# Side-chain recognition in a minibinder for a DUF3617 protein

The target was a DUF3617 domain-containing protein from unclassified Betaproteobacteria, possibly a single domain of it. Its site was a sheet of hydrophobic and small polar residues, bordered by loops and a helical stretch with several charges. A 76-residue minibinder lay against it, mainly through its first helix. Nothing here was made or assayed: all structures and outcomes were computed.

Target sequence: MTALLLTASAPVFAVAMQPGEWEFNSTTTSPLFATAQNSVFKYCVTKQDADNPEAWMARQSEKGECKLTPGERTADSMKWKMSCPRTNLHGSGAARLTGPATLEGEMKLAGNFQGHAVQMSTRMSGKRLGPCKS

Starting binder sequence: SILIAIFLKYLFIYIIAKAIKNGGFKNPPAVTALLRYFAKELEEEIKELDKEGKTDEKKQAEKFLKMIKEYLKKNN

Structure prediction before any mutation:
Amino acid sequence: MTALLLTASAPVFAVAMQPGEWEFNSTTTSPLFATAQNSVFKYCVTKQDADNPEAWMARQSEKGECKLTPGERTADSMKWKMSCPRTNLHGSGAARLTGPATLEGEMKLAGNFQGHAVQMSTRMSGKRLGPCKS
Amino acid sequence: SILIAIFLKYLFIYIIAKAIKNGGFKNPPAVTALLRYFAKELEEEIKELDKEGKTDEKKQAEKFLKMIKEYLKKNN
């Protein structure tokens, strides 16, 4: 998408997480694990991160292991792909806002790491708890 | 986006730590390779957290690293 559209105030409901402290609950399955793995963690979404996710993605791709490519996007959802050449892993994911302070998402990761087949599938939900603790 | 960052950095570490506690790995050679890789990533993260003064995050990362190293020792 080379021609960047000028979107004025209309997409206030676009894929924009509210800044704040979010709690995520995830479930991951993989042939590596005997049982599904559940995890809960918290993350602070800053206003700067929420307002400029493409800039944040570019910085992570420059320094990180994985390159992230945005895919299909709607007012309340997005998809992406990623490639992690150092570990020879690749994946895709999708996320959607299910309310102003709730989201759902999934990600799949697969590849051949050091001669071993790796496959992981994750489903995740998140909810905003309030302001980030400073 | 921010969701991708959450998946990459925190989700993998928490999944591995949880799997170690549950004793639930099926493929030991693949698991060993992944755990060695994540241990090196955690060592670098701990250095950065120490420089930034993020004590709570550093302690959590140190706990994960210890769990991984103990698992690798037992399954040598």

All edits were in the binder, and each design was compared with the parent sequence, the best one up to that point.

## Design 1

A5R and L8F changed the first helix, where A5 touched target W56 and L8 touched target C66, L68 and M82. G24Q replaced a loop glycine whose backbone bonded to target A34, and E48D a second-helix residue without a steady partner. The design ranked better and became the parent sequence.

In a shifted pose, R5 hydrogen-bonded to target Y43, F8 reached target W56, Q24 added bonds to target T35 and Q37, and D48 formed salt bridges with target R59 and K63. Any of these could have helped.

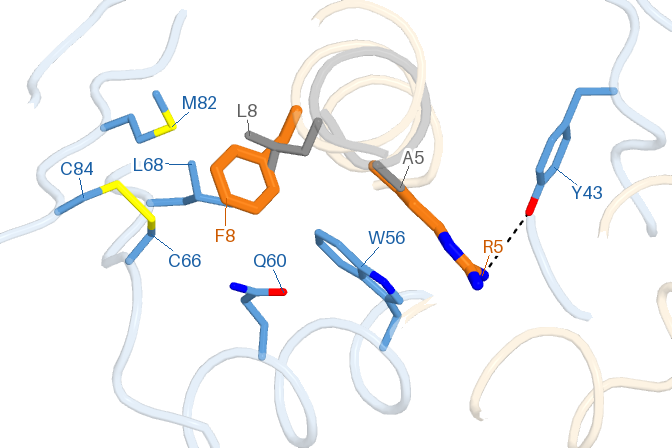
L8F and A5R near target Y43, W56, C66 and M82, with old side chains gray, new ones orange and target residues blue. Dashes in these pictures mark polar contacts in a single prediction; the discussion ignores those that don't recur across predictions.

## Design 2

R5D reversed a charge beside target Y43, W56 and R59, L11V shortened a first-helix residue resting on target T122, and E44I replaced one grazing target K63. Computed binding went down.

D5 kept the Y43 bond, V11 moved to target F41, and I44 found no partner. Binder F8 lost target W56, so weaker packing may have outweighed any relief of repulsion from R59.

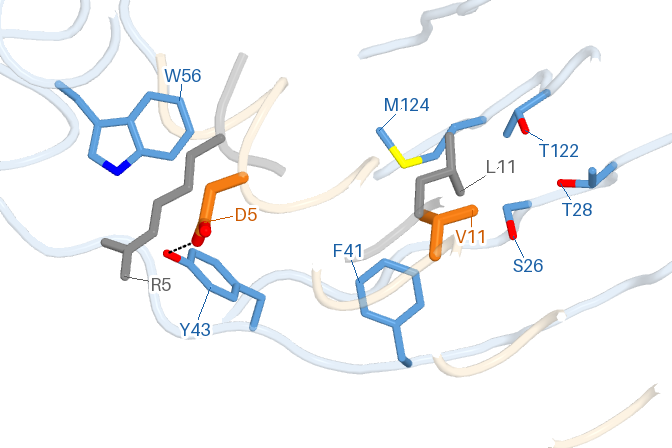
L11V and R5D near target F41, Y43, W56 and T122.

## Design 3

I6L altered a first-helix residue lying on target F24, F41 and M124, while K26V altered a loop residue along target L32, F33 and A34. The calculation disfavored the pair.

No reliable binding pose emerged, leaving no contacts to explain the result.

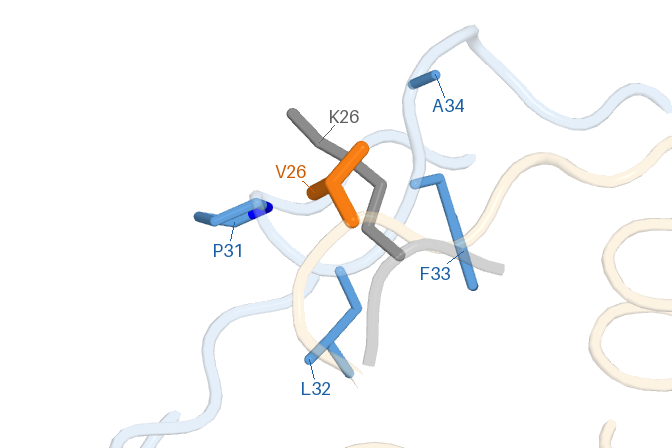
K26V beside target L32, F33 and A34.

## Design 4

L11V again shortened the residue on target T122. I15N placed an amide where the first helix met target T28, F33, Q37 and S39, and F25M replaced a loop ring touching target F33. Computed binding went up sharply, and this became the parent sequence.

N15 hydrogen-bonded to target S26, T28 and S39, including the S39 backbone. V11 packed against target S26, F41 and T122, while M25 only brushed target L32. An amide among hydroxyls, which isoleucine could not hydrogen-bond with, was the likeliest source of the gain, though it was not tested alone.

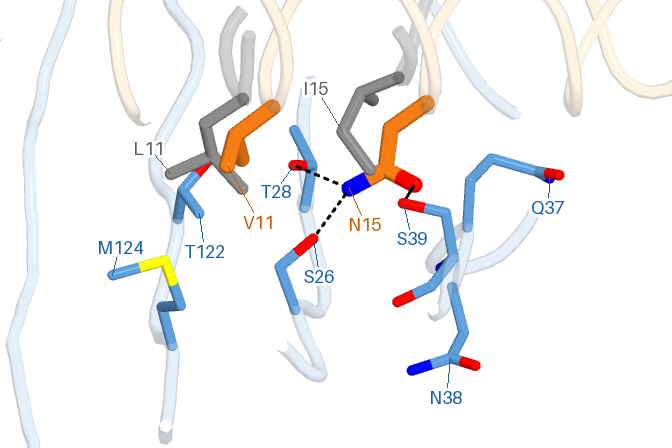
I15N and L11V among target S26, T28, S39 and T122.

## Design 5

F12L removed a first-helix ring from target M107, L109, M120 and T122. In the loop, Q24T changed a residue bonded to target A34 and T35, and N27P one touching target L32. L49Y enlarged a residue grazing target Y43. The combination was predicted to be very damaging.

L12 scarcely reached the ring's partners, and the other new residues made no lasting contact. An underfilled hydrophobic patch and a loosened loop were both plausible causes.

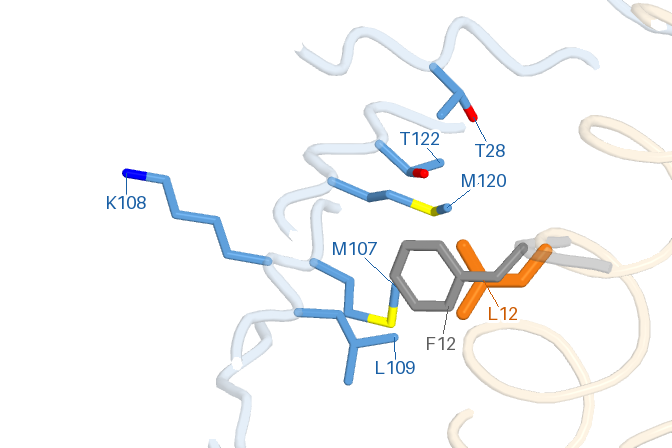
F12L against target M107, L109, M120 and T122.

## Design 6

I4L reshaped a first-helix residue packed against target F13, W56, L68, M78 and W80. E41K reversed a second-helix charge near target E65, and M67L changed a third-helix residue away from the interface. The edits were predicted to be tolerated, with essentially no change, and the parent sequence stayed.

L4 exchanged L68 and M78 for target M57, L67 stayed clear, and K41 formed a salt bridge with E65. That bridge brought no net benefit, perhaps because water competed for both charges.

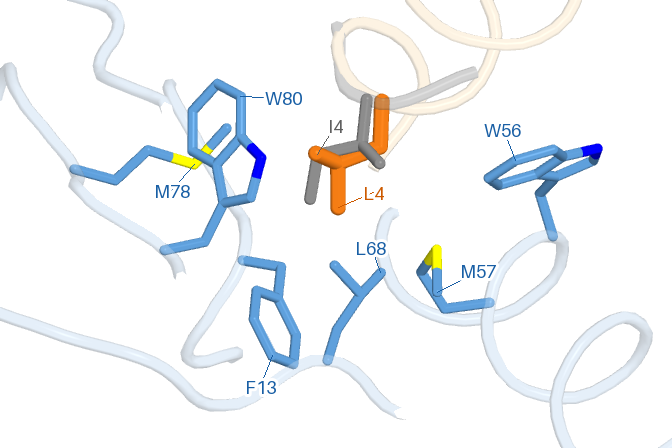
I4L among target W56, M57, L68, M78 and W80.

## Design 7

I6L changed the residue on target F24, F41, Y43 and M124. N15I restored isoleucine beside target S26, T28 and S39, and Q24T shortened the residue bonded to target T35. The design ranked far worse.

I15 still packed but lost the hydrogen bonds, L6 lost M124, and T24 bonded to target Q37 in place of T35. This fitted the inference that position 15 suited a polar group, although the other edits could have contributed.

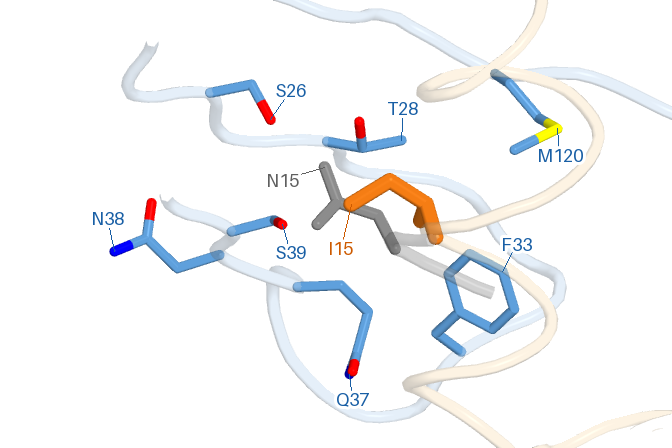
N15I beside target S26, T28, F33, Q37 and S39.

## Design 8

I4V trimmed the residue facing target F13, W56, L68, M78 and W80, and Y10H put a smaller ring on the first helix against target F41 and Y43. The calculation favored this design, making it the parent sequence.

V4 retained W56, L68 and W80, and H10 kept both aromatic partners. Binder L49 and Q60 gained packing on target Y43 and F41, respectively. The smaller side chains may have let the binder settle differently, but the contacts offered no firm explanation.

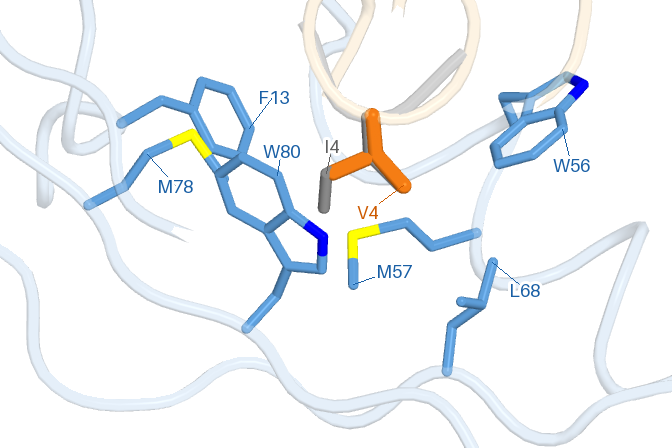
I4V among target F13, W56, L68, M78 and W80.

## Design 9

F7L removed a first-helix ring lying across target W80, G105, E106, M107, T122 and M124. F38M changed a second-helix residue just reaching target L109 and M120. Computed binding fell.

L7 kept only W80, M107 and M124, while M38 remained marginal. Glycine leaves a hollow in a sheet, and the ring probably filled the one over G105 better than leucine did.

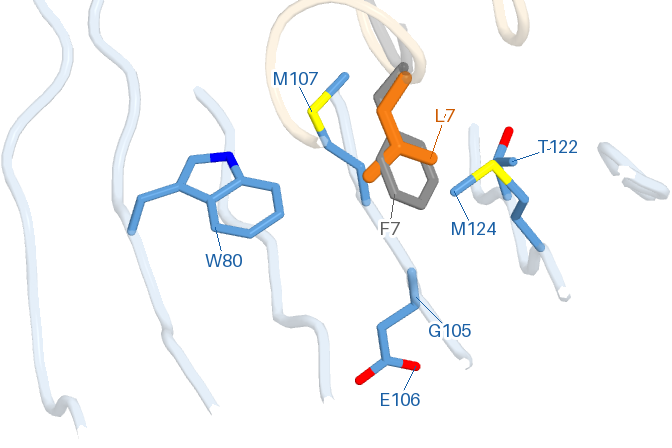
F7L over target W80, G105, M107 and M124.

## Design 10

F7L, again over target G105 and W80, was combined with I16K, A19Q and F38L. First-helix residues I16 and A19 both touched target F33, I16 also met target M120, and F38 was peripheral. The set was strongly disfavored by the calculation.

The complex could not be modelled with confidence. Polar groups against a hydrophobic surface may have compounded the loss of the ring.

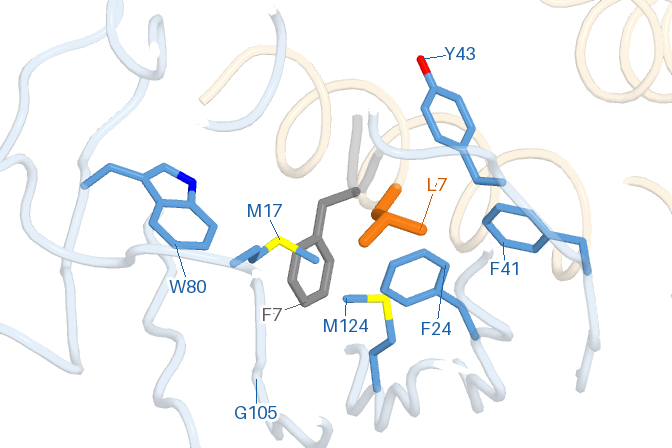
F7L overlaid near target F24, W80, G105 and M124.

## Design 11

I6Y enlarged the residue on target F24, F41 and Y43, and F12W the ring on target M107, L109, M120 and T122. Q24R lengthened the loop residue beside target A34 and T35, and Q60W added third-helix bulk against target F41. The design ranked much worse.

Its placement was uncertain, so crowding by the larger side chains remained only a conjecture.

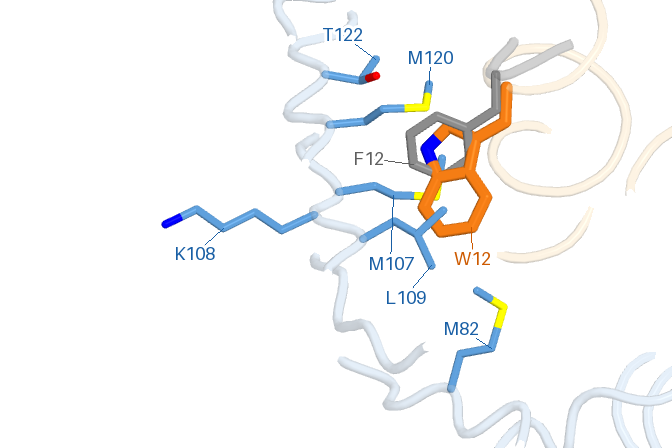
F12W near target M107, L109, M120 and T122.

## Design 12

S1F changed the terminal residue beside target P53 and M78, and L3Q put an amide against target V15, M17 and L103. F8W enlarged the ring on target M82, and A33E added a second-helix charge beside target F113. These edits were predicted to be damaging.

F1 and W8 reached more of the target, Q3 bonded to the V15 backbone, and E33 stayed on F113. The cost of shielding polar groups from water may have exceeded the value of the extra packing.

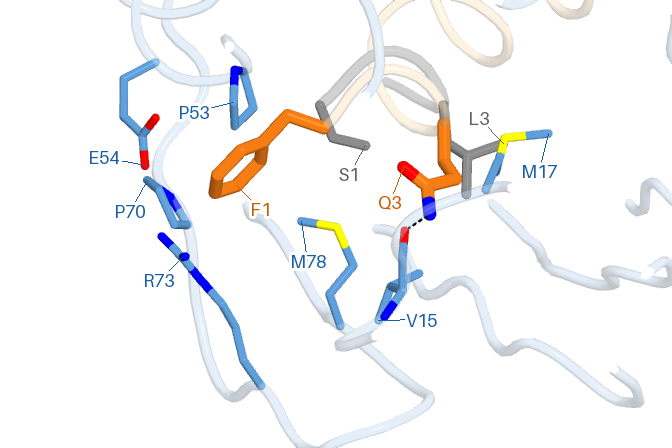
S1F and L3Q near target V15, M17, P53 and M78.

## Design 13

I6L, at target F24, F41 and Y43, returned with the second-helix edits L34F and E45N. L34 had rested on target F113 and V118, while E45 only skimmed target Y43. Computed binding dropped steeply.

L6 lost F41, F34 left F113 for target L109 and M120, and N45 had no partner. Every design containing I6L had ranked worse, suggesting that the branch position mattered, though the edit was never isolated.

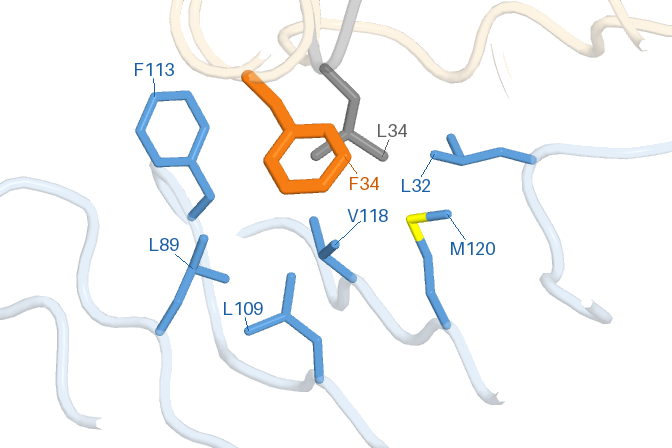
L34F among target L109, F113, V118 and M120.

## Design 14

L3M changed the first-helix residue on target V15, M17 and L103. K18Q replaced a lysine bonded to the backbone of target N38, and E41V removed the charge near target E65. The calculation strongly disfavored the result.

M3 traded V15 and L103 for target M78 and A95, Q18 lost the bond, and V41 made no stable contact. Removing a possible repulsion apparently could not offset these changes.

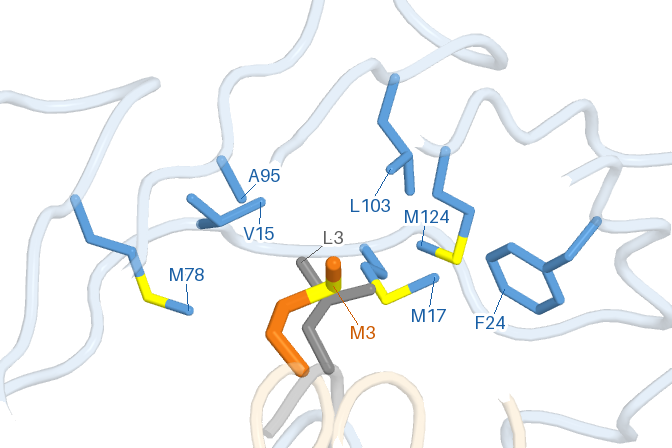
L3M among target V15, M17, M78, A95 and L103.

## Design 15

R5L and K9L removed first-helix charges that lay on target W56, near target R59 and K63, respectively. A19N added an amide against target F33, and E52Y replaced an acid near target D49. The design was predicted to be severely damaging.

With no trustworthy pose, the cause could not be traced. Proximity of like charges had proved a poor guide to useful edits.

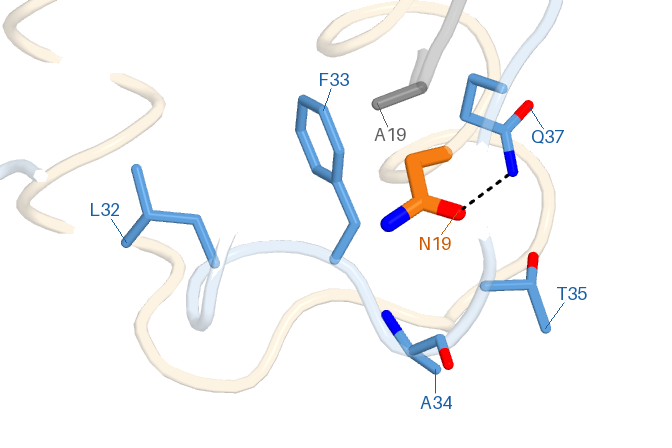
A19N near target F33, A34 and Q37.

## Design 16

F8H made the ring on target M82 more polar, and K18E reversed the charge at the backbone of target N38. M25I and E44R changed residues in faint contact with target L32 and K63, respectively. The design ranked worse.

H8 moved to target W56, E18 lost the backbone bond, and I25 reached target F33. R44 formed a salt bridge with target E65 but also approached K63. The losses at positions 8 and 18 probably outweighed the new contacts.

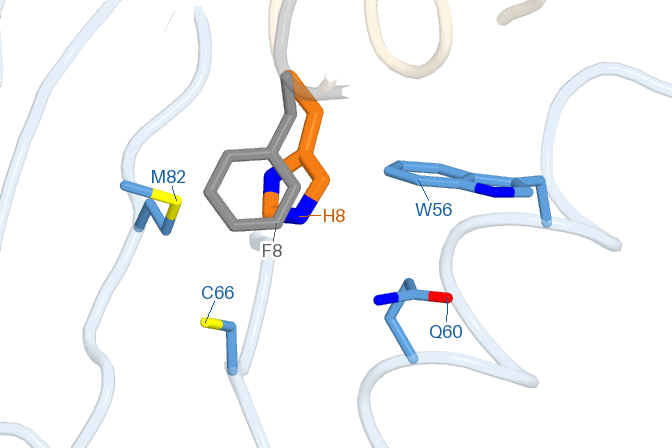
F8H near target W56, C66 and M82.

## Design 17

Y14I removed a first-helix ring from target F41. P29Y and A33Q enlarged second-helix residues, the first grazing target H116 and the second resting on target F113. Computed binding went far down.

Each new residue kept the same partner, so direct contacts explained little. Elsewhere, binder N15 lost its bond to the backbone of target S39, and binder N22 its bond to target Q37, hinting at a disturbed first helix.

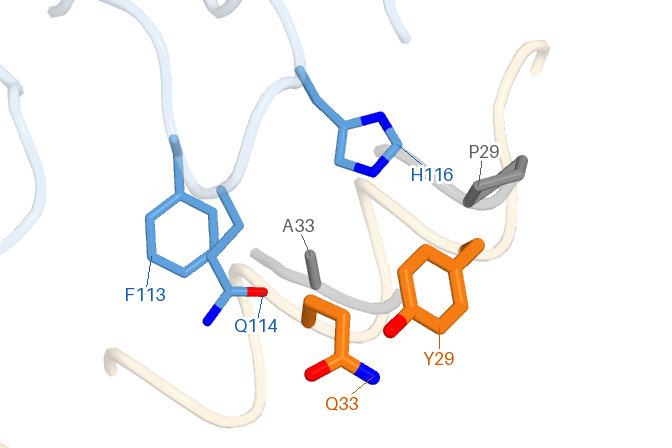
A33Q and P29Y near target F113 and H116.

## Design 18

F7M and F12L replaced the rings over target W80 and G105 and over target M107, L109, M120 and T122, respectively. N27Y changed the residue on target L32, and L49F the one on target Y43. The design ranked far worse.

M7 and L12 both lost T122, and L12 also lost L109. Y27 and F49 left their partners. As with earlier leucine edits at positions 7 and 12, nonaromatic side chains seemed to cover the sheet less well.

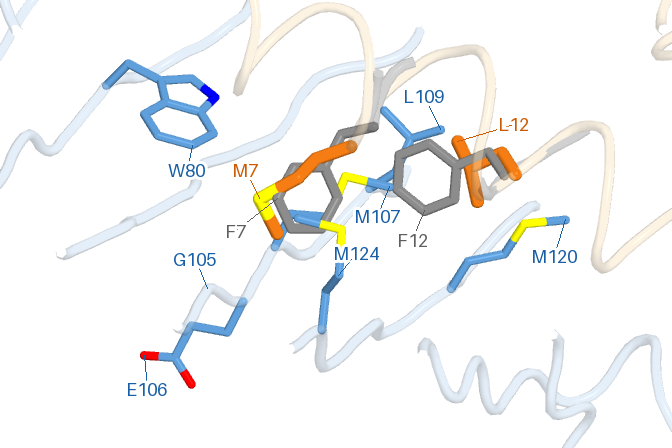
F7M and F12L over target W80, G105, M107, L109 and M120.

## Design 19

L3H put a polar ring against target V15, M17 and L103, and N22L removed the first-helix amide bonded to target Q37. K54M replaced a loop lysine that bonded to target Y43 and the C44 backbone and paired with target D49. The calculation disfavored this design by a wide margin.

The pose shifted: H3 lay on Y43, L22 hardly met Q37, and M54 lost all steady contact. The old residues had probably helped hold the binder in register.

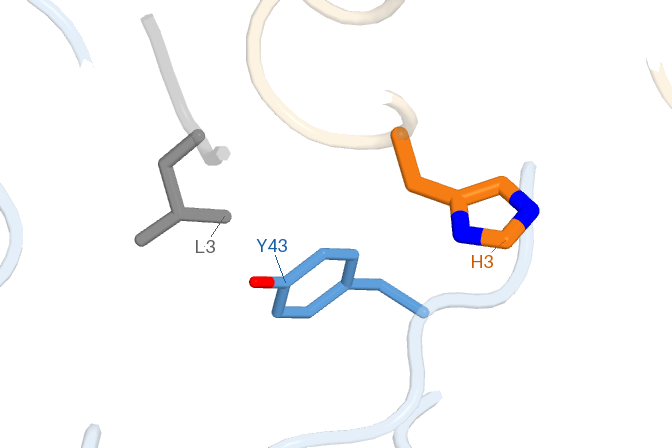
L3H near target Y43.

## The best design and what the target favored

Design 8 was the best overall and ranked far better than the start, with a confidently predicted interface. It carried I4V, A5R, L8F, Y10H, L11V, I15N, G24Q, F25M and E48D.

Final binder sequence: SILVRIFFKHVFIYNIAKAIKNGQMKNPPAVTALLRYFAKELEEEIKDLDKEGKTDEKKQAEKFLKMIKEYLKKNN

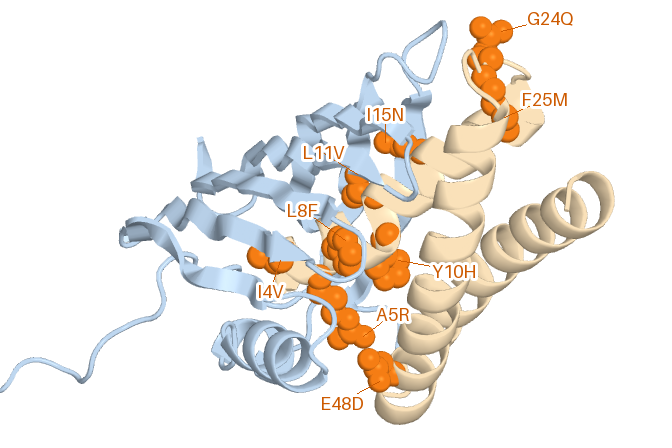
The final complex, with the target pale blue, the binder pale orange and side chains that differ from the start as orange spheres.

Because edits came in groups, preferences at single positions remained inferences. The predictions favored a first helix with phenylalanine at 7, over target G105 and W80, and at 12, on the patch around target M107 and M120. Aliphatic residues supported these rings: L3 against target M17 and L103, a compact V4 against target W56 and W80, and I6 against target F24 and F41. Binder F8 covered target M82, and binder H10 and Y14 lay on target F41.

Where the sheet turned polar, the predictions favored hydrogen bonding, above all from binder N15 to target S26, T28 and S39. Binder K18, N22 and K54 added bonds to target N38, Q37 and Y43, respectively. The binder's loop followed target L32 to A34, and its L34 rested on target F113.

The predictions argued against replacing the rings at 7 and 12, changing I6, putting polar groups at 3, 16 or 33, and removing the hydrogen-bonding side chains. Added bulk and new salt bridges near target E65 were no assurance of better computed binding.